# Mutating a minibinder against a DUF192 protein

The target is a DUF192 domain-containing protein from Gammaproteobacteria.

Target sequence: MGRLGRGWLLMLALFAVTPLQAQAIQAMLGGHSFQLELVADPDSRRQGLMGRTDLAAGEGMLFDFPEGTRPVIWMRNMQISLDLLFVDENARLVQIFAKVPPCAAPPCALYQADQALRFVIEVPPGTAEKLGLEVGDRLDLADHQLSPPPPY

Starting binder: QNIEVKEGDLALAKYYGEEINPSDDNIFPVRIHEDEDGLYAEIEFMVHGEKASKFDLEDFTFIEIV

This is the structural model for those sequences.
Amino acid sequence: MGRLGRGWLLMLALFAVTPLQAQAIQAMLGGHSFQLELVADPDSRRQGLMGRTDLAAGEGMLFDFPEGTRPVIWMRNMQISLDLLFVDENARLVQIFAKVPPCAAPPCALYQADQALRFVIEVPPGTAEKLGLEVGDRLDLADHQLSPPPPY
Amino acid sequence: QNIEVKEGDLALAKYYGEEINPSDDNIFPVRIHEDEDGLYAEIEFMVHGEKASKFDLEDFTFIEIV
């Protein structure tokens, strides 16, 4: 009388969890090529560039926000300075905060756009000045502005 | 009238706390959370925020629940 080890084929439905790779957008800012890491979910946007000790020339981060958002940026927990480029849904530069320093201790500045925007671009400090970026410029974001914004 | 908030609410609120805001209006969307010490606010869409960034409810005047 044998108790069968009935084949326990646990069909582990291994959904192929594709590793979440940071998406990047190849942008042109002031005629120069930038590799912008795309962050479009709440946790990635909250993290941003915290903990980074450098950011190379031609590198940056593109934050993508839900429709109608006025994001808030602060430099608490940052170790490097940044240029903050505020960009609307048409890829138009609407505000620049240049050479914003890390905030070592409260109170920290809260940087917010004067209007709803779709993107924030964070790049090395002095980038806007070096490349002659100005409010009103339309940026080349490889048409990423044509994609649907993230959900709220 | 006093606007009452509860855990999970999304509200528009004017900030009166210690942090400096270069914009003129200091109006933020805030999400209301609850822990063992009570209710607290998280400013929505804050970049470089800590996971446990907690703002005191008394630092806001609530304008509306969204």

The 66-residue minibinder binds mainly through loops. Its residues 45–49 run along target V72–W74 and reach R46, while residues 19–22 lie against target P107–Y111. All structures and binding outcomes here are computed, not measured. Each trial mutates the baseline, the best design so far.

## Trial 1: H48A

Binder H48 nestles among target G48, M50, W74 and M78, hydrogen-bonding to E122 and the W74 backbone. Does H48A retain, exceed or fall short of the baseline's binding?

Prediction: It falls short. No reliable pose emerges, plausibly because alanine can neither fill the site nor supply the ring's hydrogen bonds.

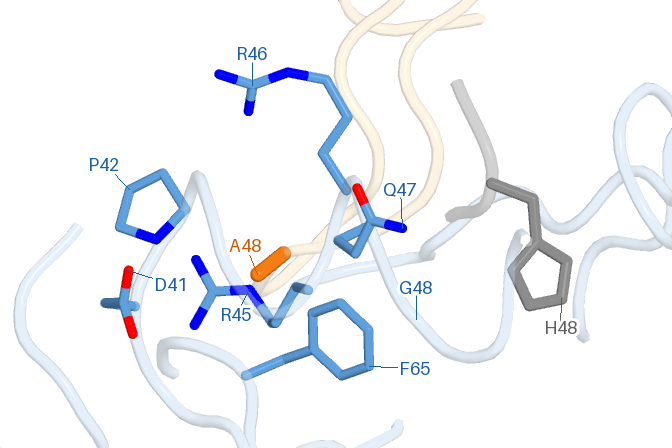
H48A laid onto the earlier pose near target R46 and G48, with the old side chain gray, the new orange and the target blue. The close-ups each come from a single predicted structure, whose polar contacts are dashed; the discussion ignores those that don't recur across predictions.

## Trial 2: I20Y

Binder I20 touches target P107 and forms backbone hydrogen bonds with C108 and L110. Does I20Y reduce affinity?

Prediction: No, it leaves it about the same. Tyrosine meets target F97, A109 and Y111 but loses P107 and the C108 bond, apparently an even trade. I20 stays.

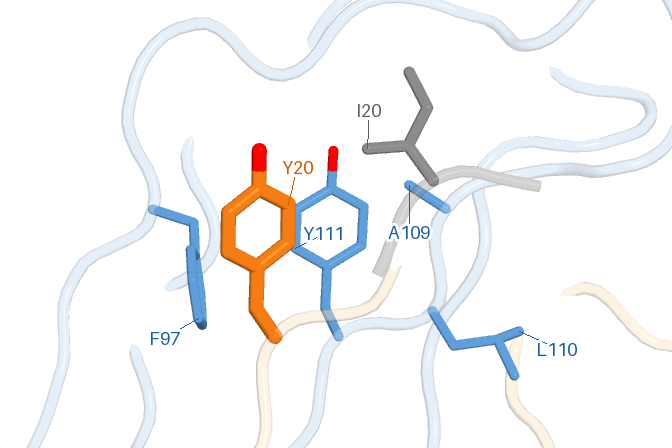
I20Y near target F97, A109 and Y111, with the old binder laid onto the new pose.

## Trial 3: G49M

Binder loop residue G49 offers only a backbone hydrogen bond to target R46. Is the G49M variant a stronger binder or a weaker one?

Prediction: A much stronger binder. Methionine keeps that bond and rests against target R46 and W74, probably burying exposed surface. Binder Y15 and Y16 also gain contacts, while E19 loses some. G49M joins the baseline.

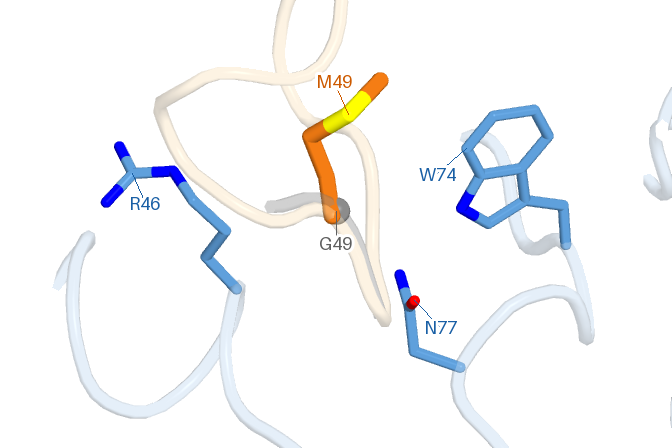
G49M beside target R46, W74 and N77.

## Trial 4: Y15L

Y15, on the binder's first strand, contacts target L110 and hydrogen-bonds to the C108 backbone. How does Y15L affect the bound state?

Prediction: It is greatly destabilised. Leucine only grazes target L110, and binder Y16 loses target P107. The missing hydroxyl and shorter reach may be responsible. Y15 stays.

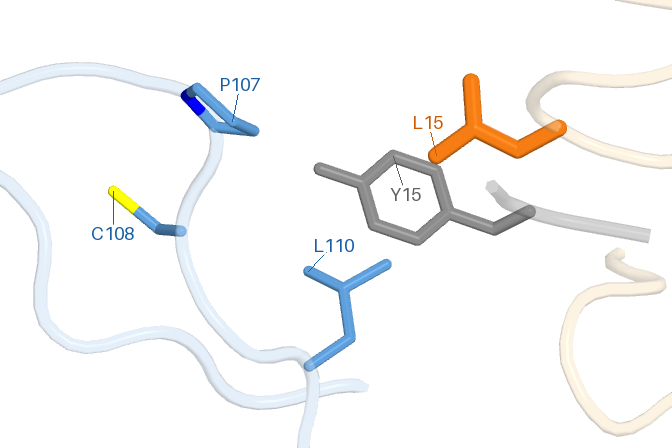
Y15L near target P107, C108 and L110.

## Trial 5: M46Y

Binder loop residue M46 lies against target V72, W74 and L110. What happens to binding with M46Y?

Prediction: It gets much weaker. Tyrosine touches the same residues, so its contacts do not explain the loss. Perhaps the rigid ring fits less well than flexible methionine; binder Y15 and Y16 also lose contact. M46 stays.

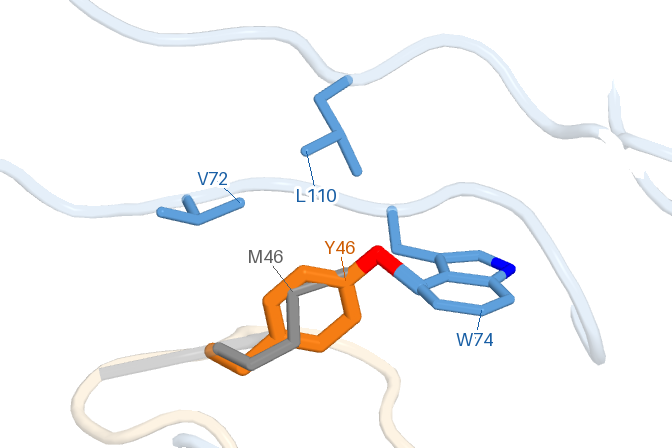
M46Y among target V72, W74 and L110.

## Trial 6: M49I

Binder M49 leans on target R46 and W74. Would M49I strengthen the grip?

Prediction: No, it weakens it. Isoleucine keeps the same partners, though binder Y16 loses target P107. A shorter, branched side chain may cover this surface less fully. M49 stays.

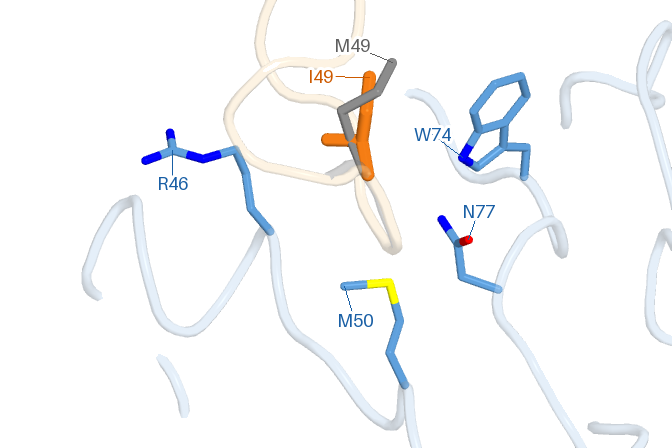
M49I near target R46, M50, W74 and N77.

## Trial 7: I27P

Binder loop residue I27 only brushes target Q112. Does I27P retain, exceed or fall short of the baseline's binding?

Prediction: It exceeds it. Proline makes no lasting target contact, so it may act by restricting the loop's shape. Binder E19 gains a salt bridge to target R76 and a backbone bond with C108, and binder I20 reaches target W74, while binder Y15 and Y16 disengage. I27P joins the baseline.

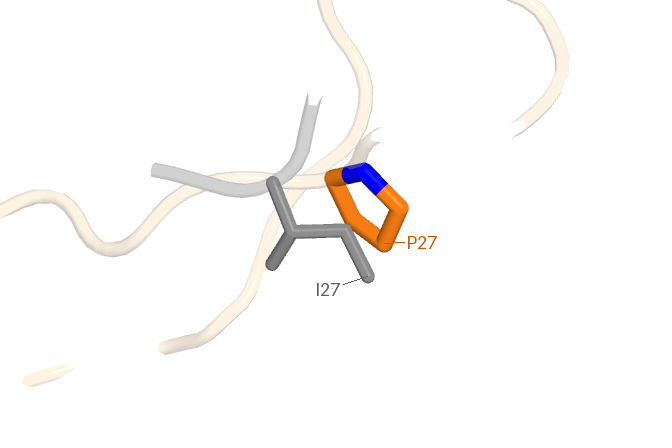
I27P, with no target residue close enough to draw.

## Trial 8: K51Y

Binder loop residue K51 makes glancing contact with target R46. Does K51Y reduce affinity?

Prediction: No, it is essentially unchanged. Tyrosine is equally peripheral, suggesting that neither charge nor ring matters much here. K51 stays.

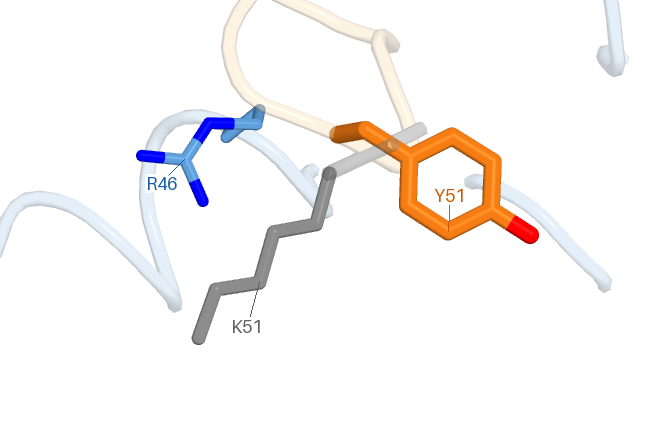
K51Y near target R46.

## Trial 9: E18D and H48L

Binder E18 skims target P106 and P107, while binder H48 hydrogen-bonds to target E122 and W74. With E18D and H48L, is the binder stronger or weaker?

Prediction: Much weaker. Aspartate remains marginal. Leucine occupies histidine's site and adds target I73, but its side chain cannot bond to E122 or the W74 backbone. That is the likelier cause, though neither mutation is tested alone. Both are dropped.

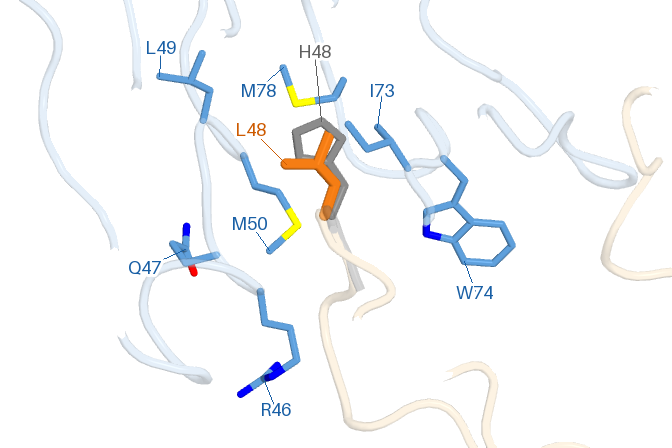
H48L among target M50, I73, W74 and M78.

## Trial 10: H48T

Binder H48 combines polar bonds with packing against target M50, W74 and M78. How does H48T affect the bound state?

Prediction: It is greatly destabilised, with no dependable pose. Threonine is polar but probably too short. Taken with alanine and leucine, this suggests the site needs both bulk and hydrogen bonding. H48 stays.

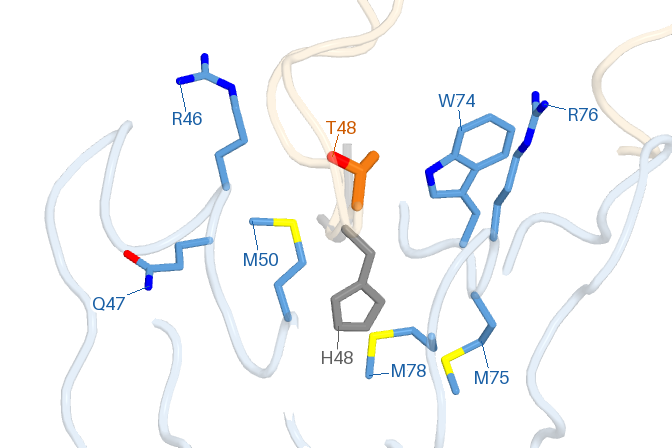
H48T near target M50, W74 and M78.

## Trial 11: N21D

Binder N21 lies along target P107, C108 and A109, with a backbone hydrogen bond to C108. What happens to binding with N21D?

Prediction: Very little. Aspartate keeps P107 and the backbone bond, which may matter more than the side chain's charge. N21 stays.

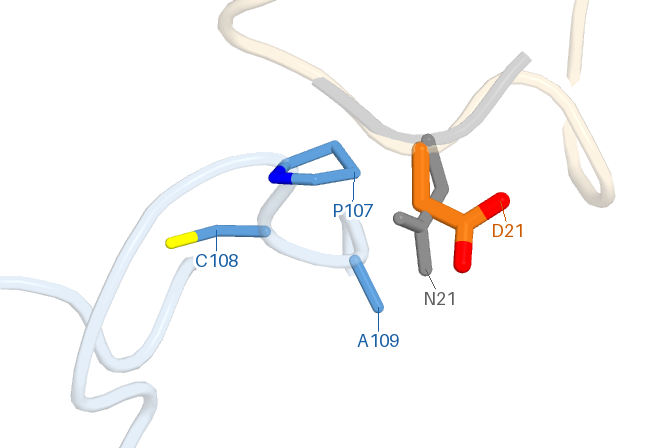
N21D beside target P107, C108 and A109.

## Trial 12: I20K and N26I

Binder I20 rests on target W74 and L110; binder loop residue N26 has no persistent target contact. Would I20K with N26I strengthen the grip?

Prediction: No, it weakens it greatly. Isoleucine 26 reaches target Q112 and D114, but lysine 20 only brushes A109, and binder E19 loses its salt bridge and backbone bond. Charge may suit this hydrophobic patch poorly, although either mutation could be responsible. Both are dropped.

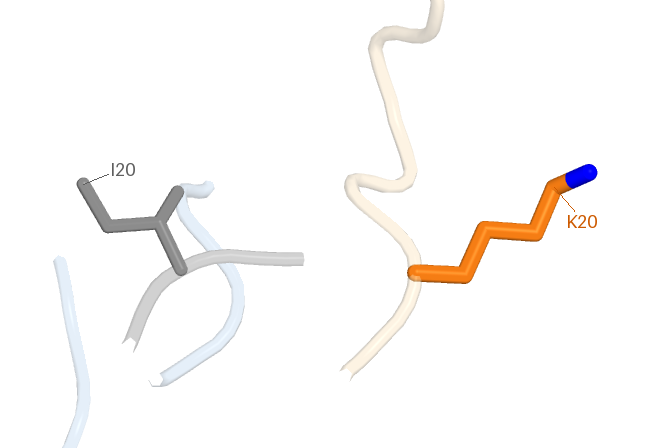
I20K, with the old binder laid onto the new pose and no target residue close enough to draw.

## Trial 13: E19D

Binder E19 forms a salt bridge with target R76 and a backbone bond with C108. Does E19D retain, exceed or fall short of the baseline's binding?

Prediction: It retains it. Both interactions survive, so the shorter acid seems sufficient. E19 stays.

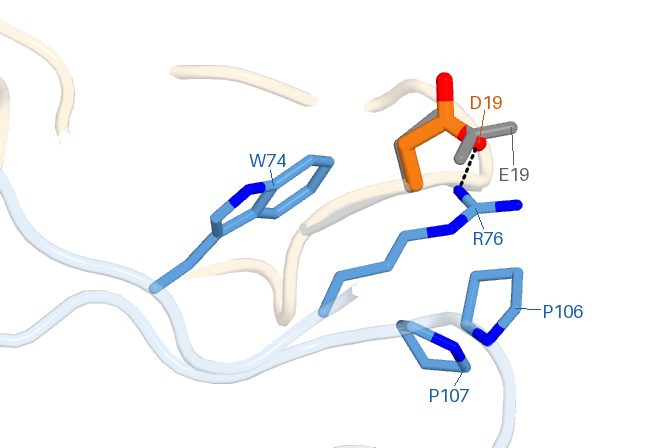
E19D near target W74, R76, P106 and P107.

## Trial 14: F28Y and F45Q

F28, on the binder's second strand, contacts target L110 and Q112. Binder F45 sits against target F65, P66, T69 and Y152. Do F28Y and F45Q together reduce affinity?

Prediction: Yes, sharply. Tyrosine 28 keeps its partners. Glutamine 45 gains a hydrogen bond to target R45 but loses P66 and Y152. Lost aromatic packing is a plausible cause, though the mutations are not separated. Both are dropped.

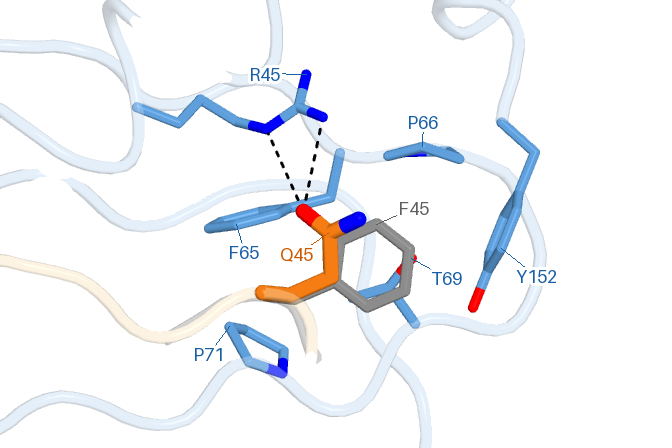
F45Q near target R45, F65, P66 and T69.

## Trial 15: V47W

Binder V47 tucks against target F63 and I73, its backbone bonded to V72. Is the V47W variant a stronger binder or a weaker one?

Prediction: A far weaker one. Tryptophan reaches further, including to target R45, F65, V120 and E122, but binder H48 loses target G48. The large ring probably crowds a site suited to valine. V47 stays.

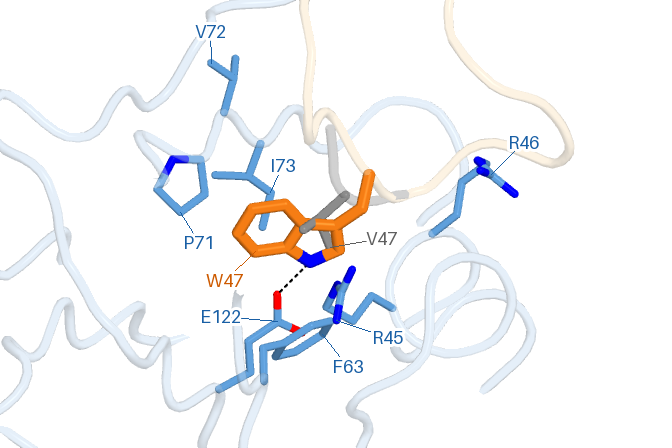
V47W among target R45, F63, I73 and E122.

## Trial 16: N21E and F45Y

Binder N21 follows target P107–A109, and binder F45 lies against target F65, P66, T69 and Y152. How do N21E and F45Y affect the bound state?

Prediction: It is stabilised. Glutamate keeps asparagine's contacts, and tyrosine keeps phenylalanine's except Y152. The contacts do not explain the gain, and neither mutation can be credited alone. Both join the baseline.

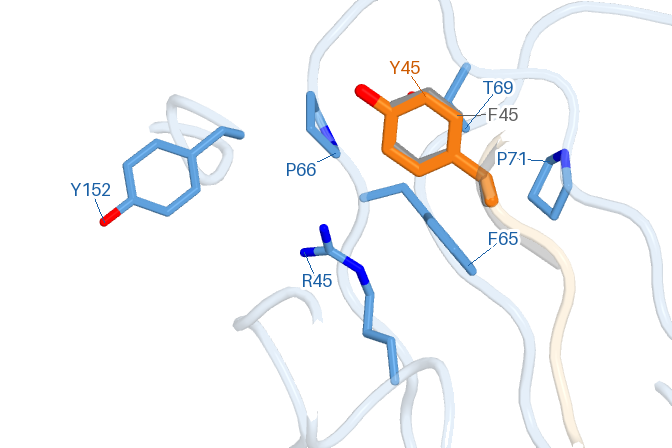
F45Y near target F65, P66, T69 and Y152.

## What this target wants

The best design carries N21E, I27P, F45Y and G49M, and is predicted to bind far better than the start.

Final binder: QNIEVKEGDLALAKYYGEEIEPSDDNPFPVRIHEDEDGLYAEIEYMVHMEKASKFDLEDFTFIEIV

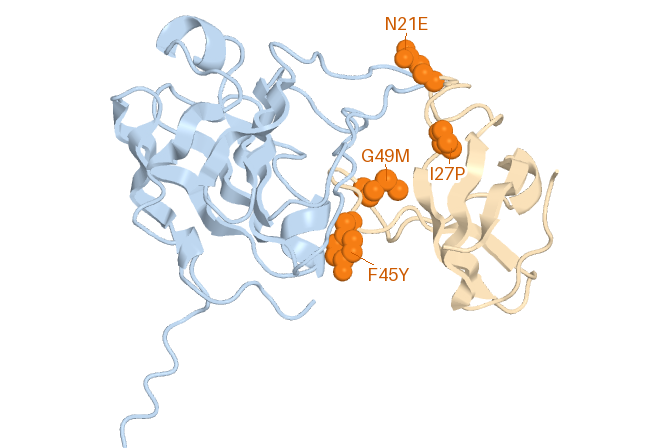
The final complex, with the target pale blue, the binder pale orange and mutated side chains as orange spheres.

The predictions favor a binder loop at 45–49 with backbone bonds to target V72, W74 and R46. They favor an aromatic ring at binder position 45, flexible methionine at 46 and compact valine at 47. Histidine at 48 supplies both packing and hydrogen bonds, and methionine at 49 covers target R46 and W74.

In the binder's other contact loop, they favor an acid at 19 facing target R76, a largely hydrophobic residue at 20, and a backbone bond from 21 to target C108. Proline at binder position 27 appears to help indirectly.

The predictions argue against replacing binder H48, putting large rings at 46 or 47, or using leucine at 15 or isoleucine at 49. Lysine at 20 and glutamine at 45 are suspect, though each is tested only alongside another mutation.